Researcher: The target is a flavodoxin-like domain-containing protein.

Target sequence: MNTLIVYYSRSGRTRKIANQIGLKIKSDIEEIKDKKNRSGIFGFINSGNEAHLKKTIPIDELEKDPSQYETVIIGTPIWANTLSTPIRSFLKEYQQKLKRVAFFCTSMGSDPKPVFLAMEKLAAQKPITVINITARDIKRMFHLEMVDKFVQDIKQANK

Starting binder: QDFFDDDDDFDAFLRRLRRVLEAVKNGEDVDEGQFYLFDNSTLDELLEVVDAYEDTGNYDQFFSSAASLIERGDSDAARRLLQ

The predicted pose of the binder on its target:
Amino acid sequence: MNTLIVYYSRSGRTRKIANQIGLKIKSDIEEIKDKKNRSGIFGFINSGNEAHLKKTIPIDELEKDPSQYETVIIGTPIWANTLSTPIRSFLKEYQQKLKRVAFFCTSMGSDPKPVFLAMEKLAAQKPITVINITARDIKRMFHLEMVDKFVQDIKQANK
Amino acid sequence: QDFFDDDDDFDAFLRRLRRVLEAVKNGEDVDEGQFYLFDNSTLDELLEVVDAYEDTGNYDQFFSSAASLIERGDSDAARRLLQ
Repeated sequence: MNTLIVYYSRSGRTRKIANQIGLKIKSDIEEIKDKKNRSGIFGFINSGNEAHLKKTIPIDELEKDPSQYETVIIGTPIWANTLSTPIRSFLKEYQQKLKRVAFFCTSMGSDPKPVFLAMEKLAAQKPITVINITARDIKRMFHLEMVDKFVQDIKQANK
Repeated sequence: QDFFDDDDDFDAFLRRLRRVLEAVKNGEDVDEGQFYLFDNSTLDELLEVVDAYEDTGNYDQFFSSAASLIERGDSDAARRLLQ
């Protein structure tokens, strides 16, 4: 399947989910690199406020060209009830290079609907499917079944 | 890269923030941010922001208030160093 996963991860939770999806769907994977220091309490607070203000940042050019893929899966943590700033920047810059999309987010349990609606608007298309995986889902191992369903839905849509 | 194993748990993050703020007010040496340069009034207002979130669950208000207070504390500290 010709699929690329593009994600950002501050703490590694989104990266873990991205890797699990990538193994199941046999995708290429690209992490959005962020040069800002987002560590510590200041980093956490400033990142949340940045996302709340819907700011964007410069991102490095991707090594893998999204336009070469039938489906791009886009993963983000939820920051302040919206998508992370690096992924907002990616969607704004690469919107015209995305053929079909699917979204996943990782969260502490906040409502994912506003996040997926914002991503849909930024991608200028409806996603094939979406999934929100909470920290609790991961701790209880529910995420494995959720990843399987997400991958199956993408595979079915690409038939 | 620091996952905050419990720190992506927002409640755990708030407990850590409160503990750091209180430690700084007590004159303890903490290796987190530059809170030791903040006036006690700014530290108290940050603790009030934590309390307000615990009462309301309002993420937007928490982040905007906390970021504003951190900026004020940094500015006040920088002004004192220039005098």

Every structure here is a computed model of binder and target, and every binding outcome is a prediction drawn from it.

What does F35A+F63Y+A67E do to the binder?

Modeller: Predicted affinity decreases sharply, so the start remains the running best. Binder F35, in helix 2, originally rests against target I41 and F42. In helix 4, F63 covers target F44, I45, G48, N49 and A80, while A67 meets target N49. The candidate cannot be placed reliably, so lost hydrophobic bulk or a poorly accommodated charge is only a possible cause.

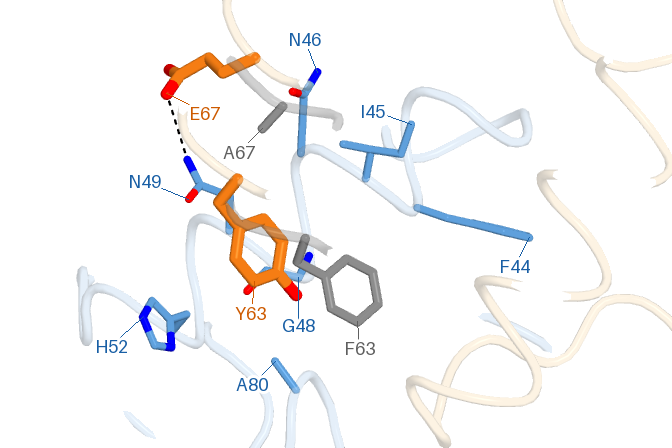
F63Y+A67E beside target F44, I45, N49 and A80, with old side chains gray, new ones orange and target residues blue. The close-ups each come from a single predicted structure, whose polar contacts are dashed; the text counts only contacts that most of the models share.

Researcher: What about D9E+E32Q, in the binder's loops?

Modeller: The modelled interaction gets weaker, and both are dropped. Binder D9 originally touches target M108, and E32 hydrogen-bonds to the backbone of target I41. One replacement lengthens an acid and the other removes a charge, but the new complex is too uncertain to show which matters.

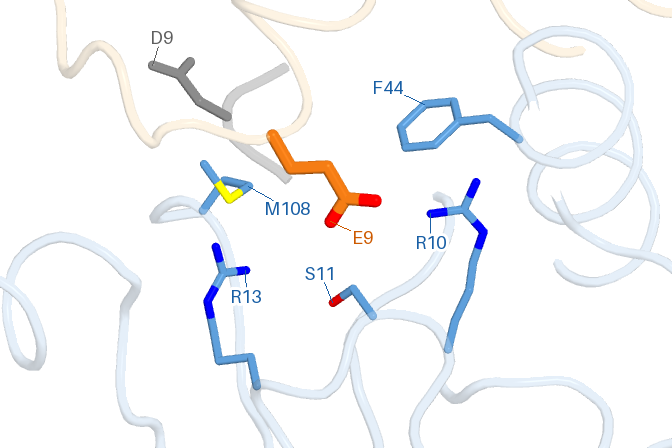
D9E laid onto the earlier pose, with target R10, S11, R13, F44 and M108.

Researcher: And Y59Q+I70L, in helix 4?

Modeller: Predicted affinity increases, making this the running best. Binder Q59 grazes target A80 as well as N81, which the tyrosine already brushed. L70 keeps the isoleucine's partners, target F42 and I45. Leucine's different branching may suit that hydrophobic patch, though such similar contacts leave the gain unexplained.

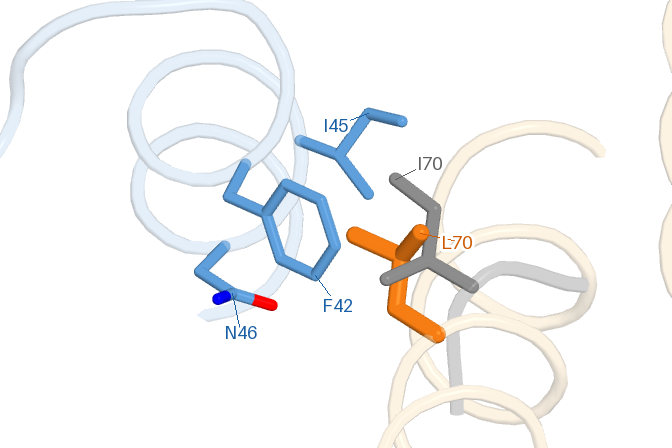
I70L with target F42, I45 and N46.

Researcher: How does D6A fare, in the N-terminal loop?

Modeller: It weakens the modelled interaction, so D6 stays. In the running best, this aspartate hydrogen-bonds to target S9 and T14 and lies against R10, R13 and P77, with further bonds involving backbone atoms. Alanine only skims target R10 and F44. Removing the carboxylate probably releases a polar anchor for the loop.

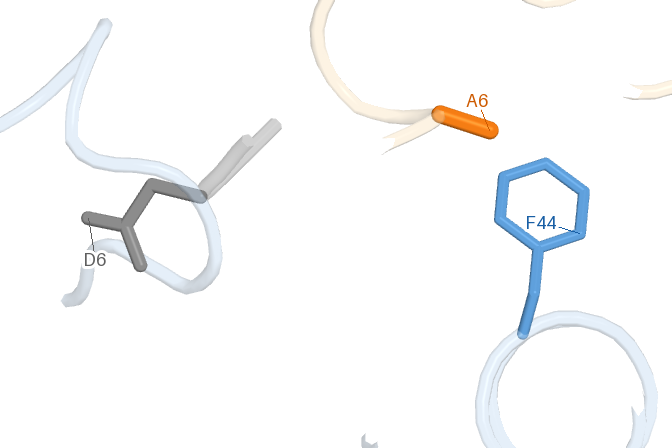
D6A near target F44, with the old binder laid onto the new pose.

Researcher: What comes of D5L+F63Y+S64V?

Modeller: The modelled interaction gets stronger, and all three carry forward. Binder loop position 5 trades a salt bridge with target R13 and a backbone hydrogen bond to R10 for packing against target F44, S47 and W79. Y63 keeps the phenylalanine's partners, V64 lightly touches target N49 and H52, and binder Q59 gains a hydrogen bond to target N81. Leucine against aromatic rings plausibly helps, but its share cannot be separated.

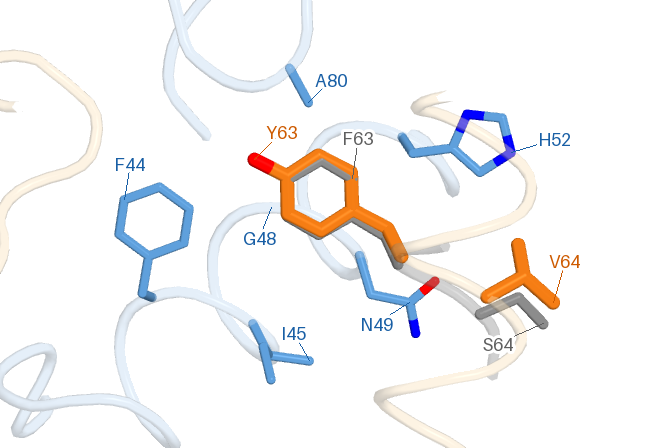
F63Y+S64V with target F44, I45, N49, H52 and A80.

Researcher: What happens with E71A, in helix 4?

Modeller: Predicted affinity is about the same, and the running best keeps E71. Neither side chain has a lasting contact with the target. Elsewhere, binder D6 and D7 gain salt bridges to target R13 and R10, while L5 loses some packing and D6 a hydrogen bond. These shifts may offset each other.

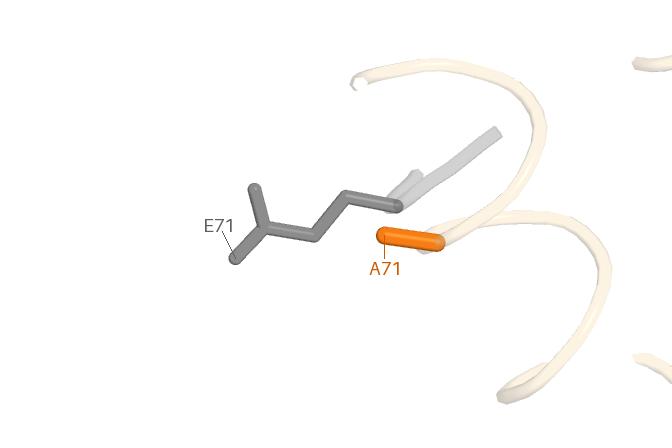
E71A, with no target residue close enough to be drawn.

Researcher: And F13L+L17F+F38N?

Modeller: The modelled interaction becomes much weaker, so none is kept. In helix 1, binder F13 normally contacts target I41, F44 and I45, and L17 also meets I41. Binder loop residue F38 lies against target F42. No dependable arrangement emerges for the candidate. Reshaping two hydrophobic side chains while making another polar may spoil the fit around this target helix.

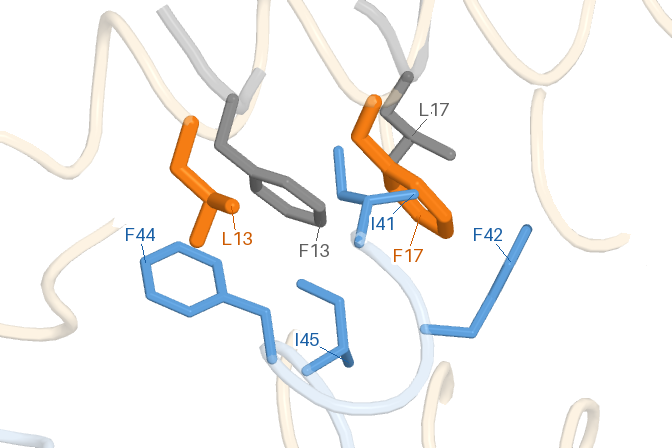
F13L+L17F with target I41, F42, F44 and I45.

Researcher: How about Q34L+A66T+L70F?

Modeller: There is a large decrease in predicted affinity, and the running best stands. Beforehand, binder Q34 meets target F42, A66 meets target I45, and L70 touches both. Branched threonine and bulky phenylalanine could crowd this patch, but the candidate's placement is too uncertain to confirm that.

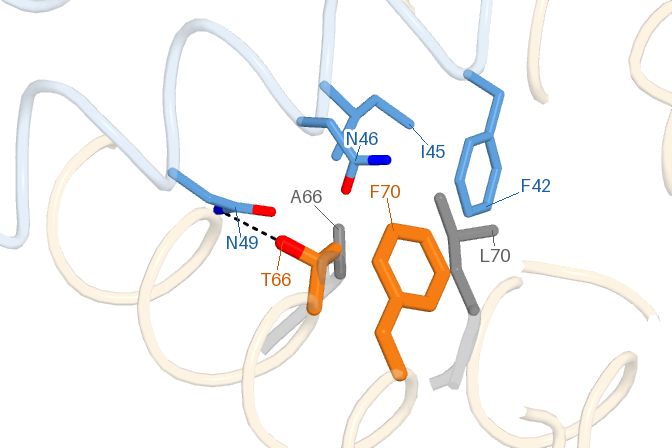
A66T+L70F with target F42, I45, N46 and N49.

Researcher: What does L5I+E32A give?

Modeller: A weaker modelled interaction, so both are set aside. Binder I5 retains target F44 but loses S47 and W79. A32 gives up the glutamate's contact with target I41, and binder Q34 comes away from target F42. Reduced packing at either loop could account for the decline.

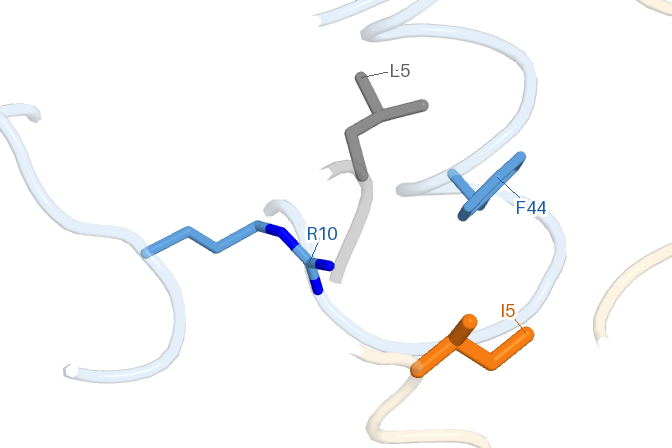
L5I near target R10 and F44, with the old binder laid onto the new pose.

Researcher: And R16Y+F35L+D60G?

Modeller: Predicted affinity increases, and this candidate becomes the running best. In helix 1, binder Y16 reaches target I41, whereas arginine had no steady partner. L35 keeps target F42 but lets go of I41, and G60 loses the aspartate's hydrogen bond to target H52. The new ring against a hydrophobic residue may outweigh those losses, although its effect is not isolated.

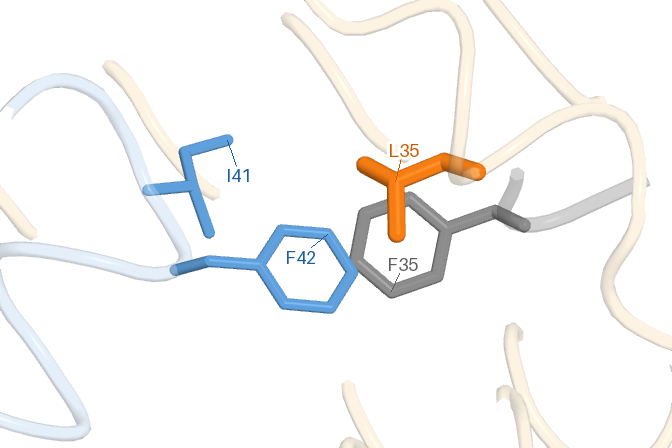
F35L with target I41 and F42.

Researcher: What is the effect of D9N?

Modeller: The modelled interaction is essentially unchanged, so D9 remains. The aspartate sits against target M108, which the similarly sized, neutral asparagine only brushes. Charge seems to matter little here, consistent with an uncharged partner.

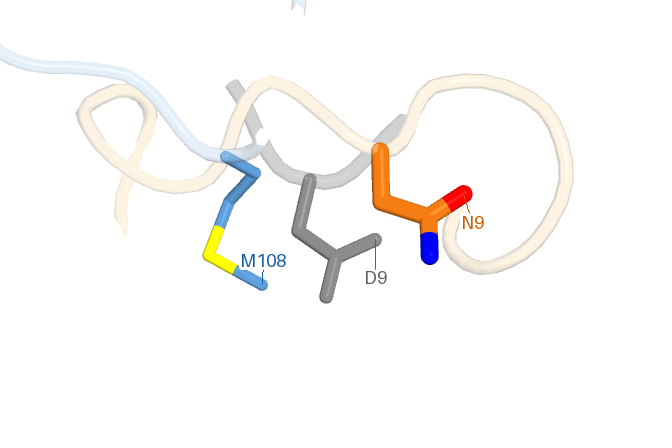
D9N with target M108.

Researcher: What about restoring two starting residues with G60D+Y63F?

Modeller: Predicted affinity holds about level, and G60 and Y63 stay. Binder D60 recovers its hydrogen bond to target H52, and F63 covers the same surface as tyrosine. Binder D6 gains a salt bridge to target R13 but leaves P77, while Q34 loses target F42. Neither the recovered bond nor the tyrosine hydroxyl appears decisive, though opposing effects could cancel.

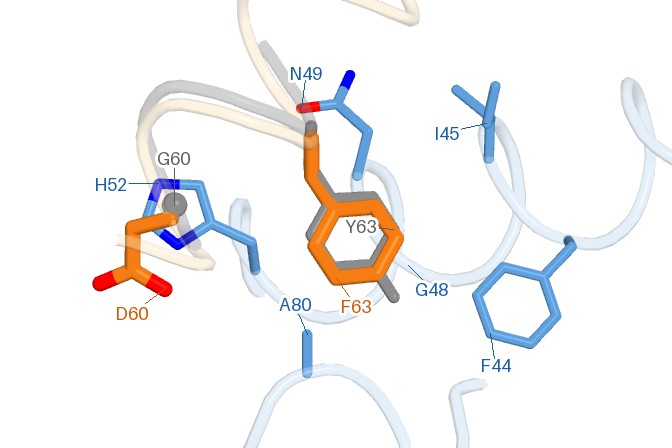
G60D+Y63F with target F44, I45, N49, H52 and A80.

Researcher: And G33P+Q34P+Y63F?

Modeller: Predicted affinity decreases, leaving the running best as it is. Binder position 33 still has no steady target partner, P34 still meets target F42, and F63 keeps the ring's contacts. However, binder E32 loses its hydrogen bond to the backbone of target I41. Prolines restrict the backbone, so a pair in helix 2 may displace the adjoining loop.

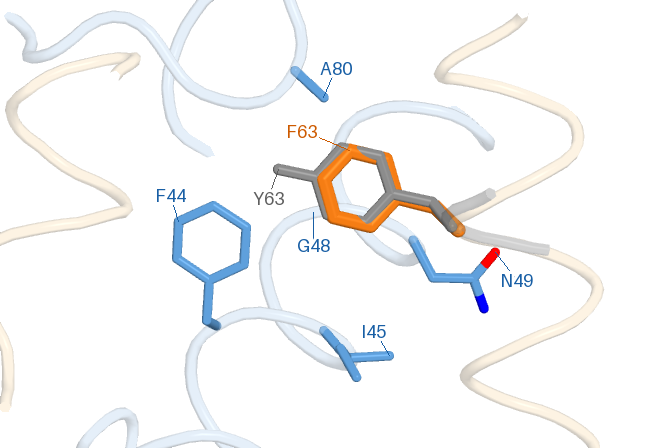
Y63F with target F44, I45, G48, N49 and A80.

Researcher: How does F13W+V20A+L70I compare?

Modeller: The modelled interaction is about as strong, and none is adopted. Binder W13 keeps target I41 and F44 and exchanges I45 for G40. The smaller A20 scarcely reaches target I41, while I70 retains target F42 and I45. Binder D6 again trades target P77 for a salt bridge with R13, and Q59 loses its bond to target N81. The larger ring may compensate for losses elsewhere.

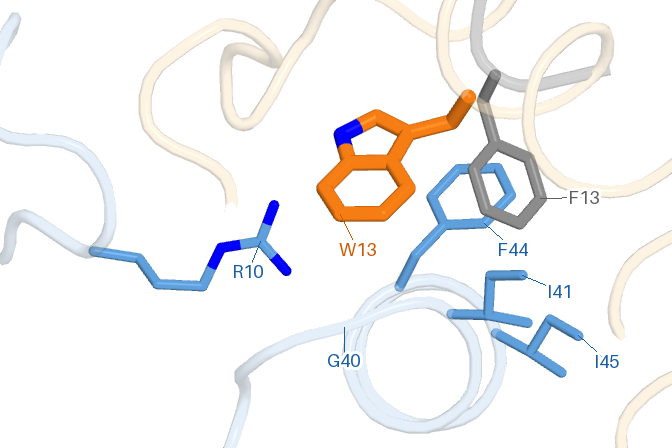
F13W with target R10, G40, I41, F44 and I45.

Researcher: What does Q34R do, in helix 2?

Modeller: It strengthens the modelled interaction and joins the running best. Like glutamine, binder R34 lies against target F42, and its long chain and flat, positive tip may suit that aromatic ring better. Farther away, binder D6 gains a salt bridge to target R13 while leaving P77, and D7 gains a hydrogen bond to target W79, so some benefit may be indirect.

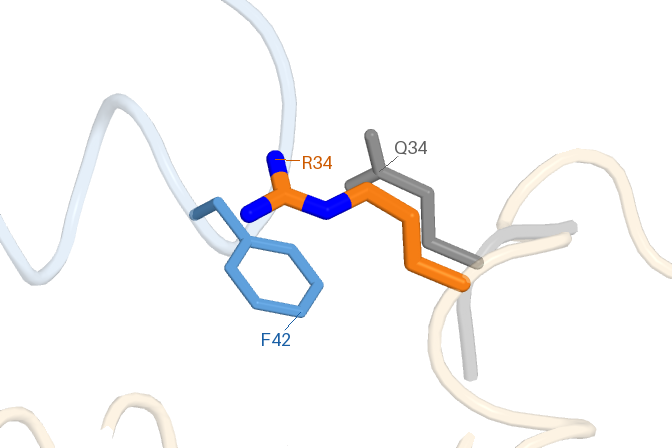
Q34R with target F42.

Researcher: And R34Q+L35F+Y63F?

Modeller: Predicted affinity decreases, so R34, L35 and Y63 are retained. Binder Q34 still meets target F42, F35 adds target I41, and F63 keeps the same partners. Binder F4 and L5 gain packing, but D6 and D7 lose their salt bridges to target R13 and R10, and D7 leaves target P77. This fits a benefit from R34, although the accompanying replacements may contribute.

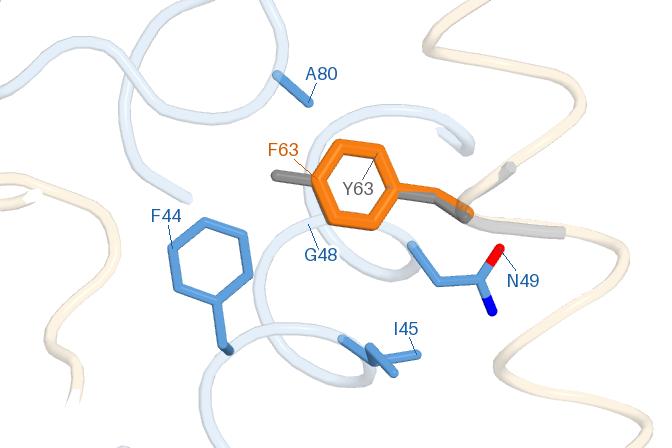
Y63F beside target F44, I45, G48, N49 and A80.

Researcher: Which design is best overall?

Modeller: The one carrying D5L+R16Y+Q34R+F35L+Y59Q+D60G+F63Y+S64V+I70L. Its predicted affinity is far higher than the start's, and its interface is modelled with confidence.

Final binder: QDFFLDDDDFDAFLRYLRRVLEAVKNGEDVDEGRLYLFDNSTLDELLEVVDAYEDTGNQGQFYVSAASLLERGDSDAARRLLQ

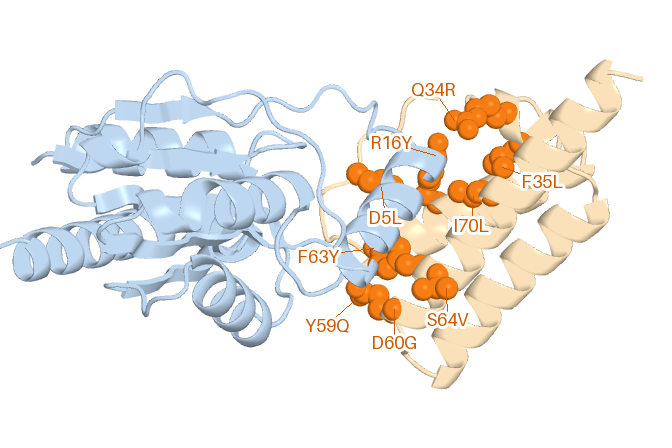
The whole final complex, with the target pale blue, the binder pale orange and side chains that differ from the start as orange spheres.

Researcher: What does this target want from a binder?

Modeller: The predictions favor a hydrophobic cradle around target I41, F42, F44 and I45. The binder supplies aromatic F10, F13, Y16, F38, F62 and Y63, aliphatic L17, V20, L35 and L70, and small A66, with A67 beside target N49. They also favor arginine at binder position 34 against target F42, and designs that keep E32 next to the backbone of target I41.

An acidic binder loop provides a second anchor: D6 pairs with target R13, D7 with target R10, and D8 hydrogen-bonds to target M108 and S110. The charges on binder D9 and E71 appear dispensable.

The clearest single replacement to avoid is D6A. With less certainty, because they come in combinations, the predictions disfavor prolines at binder positions 33 and 34, stripping hydrophobic bulk from 35 or 38, and larger side chains at 66, 67 or 70.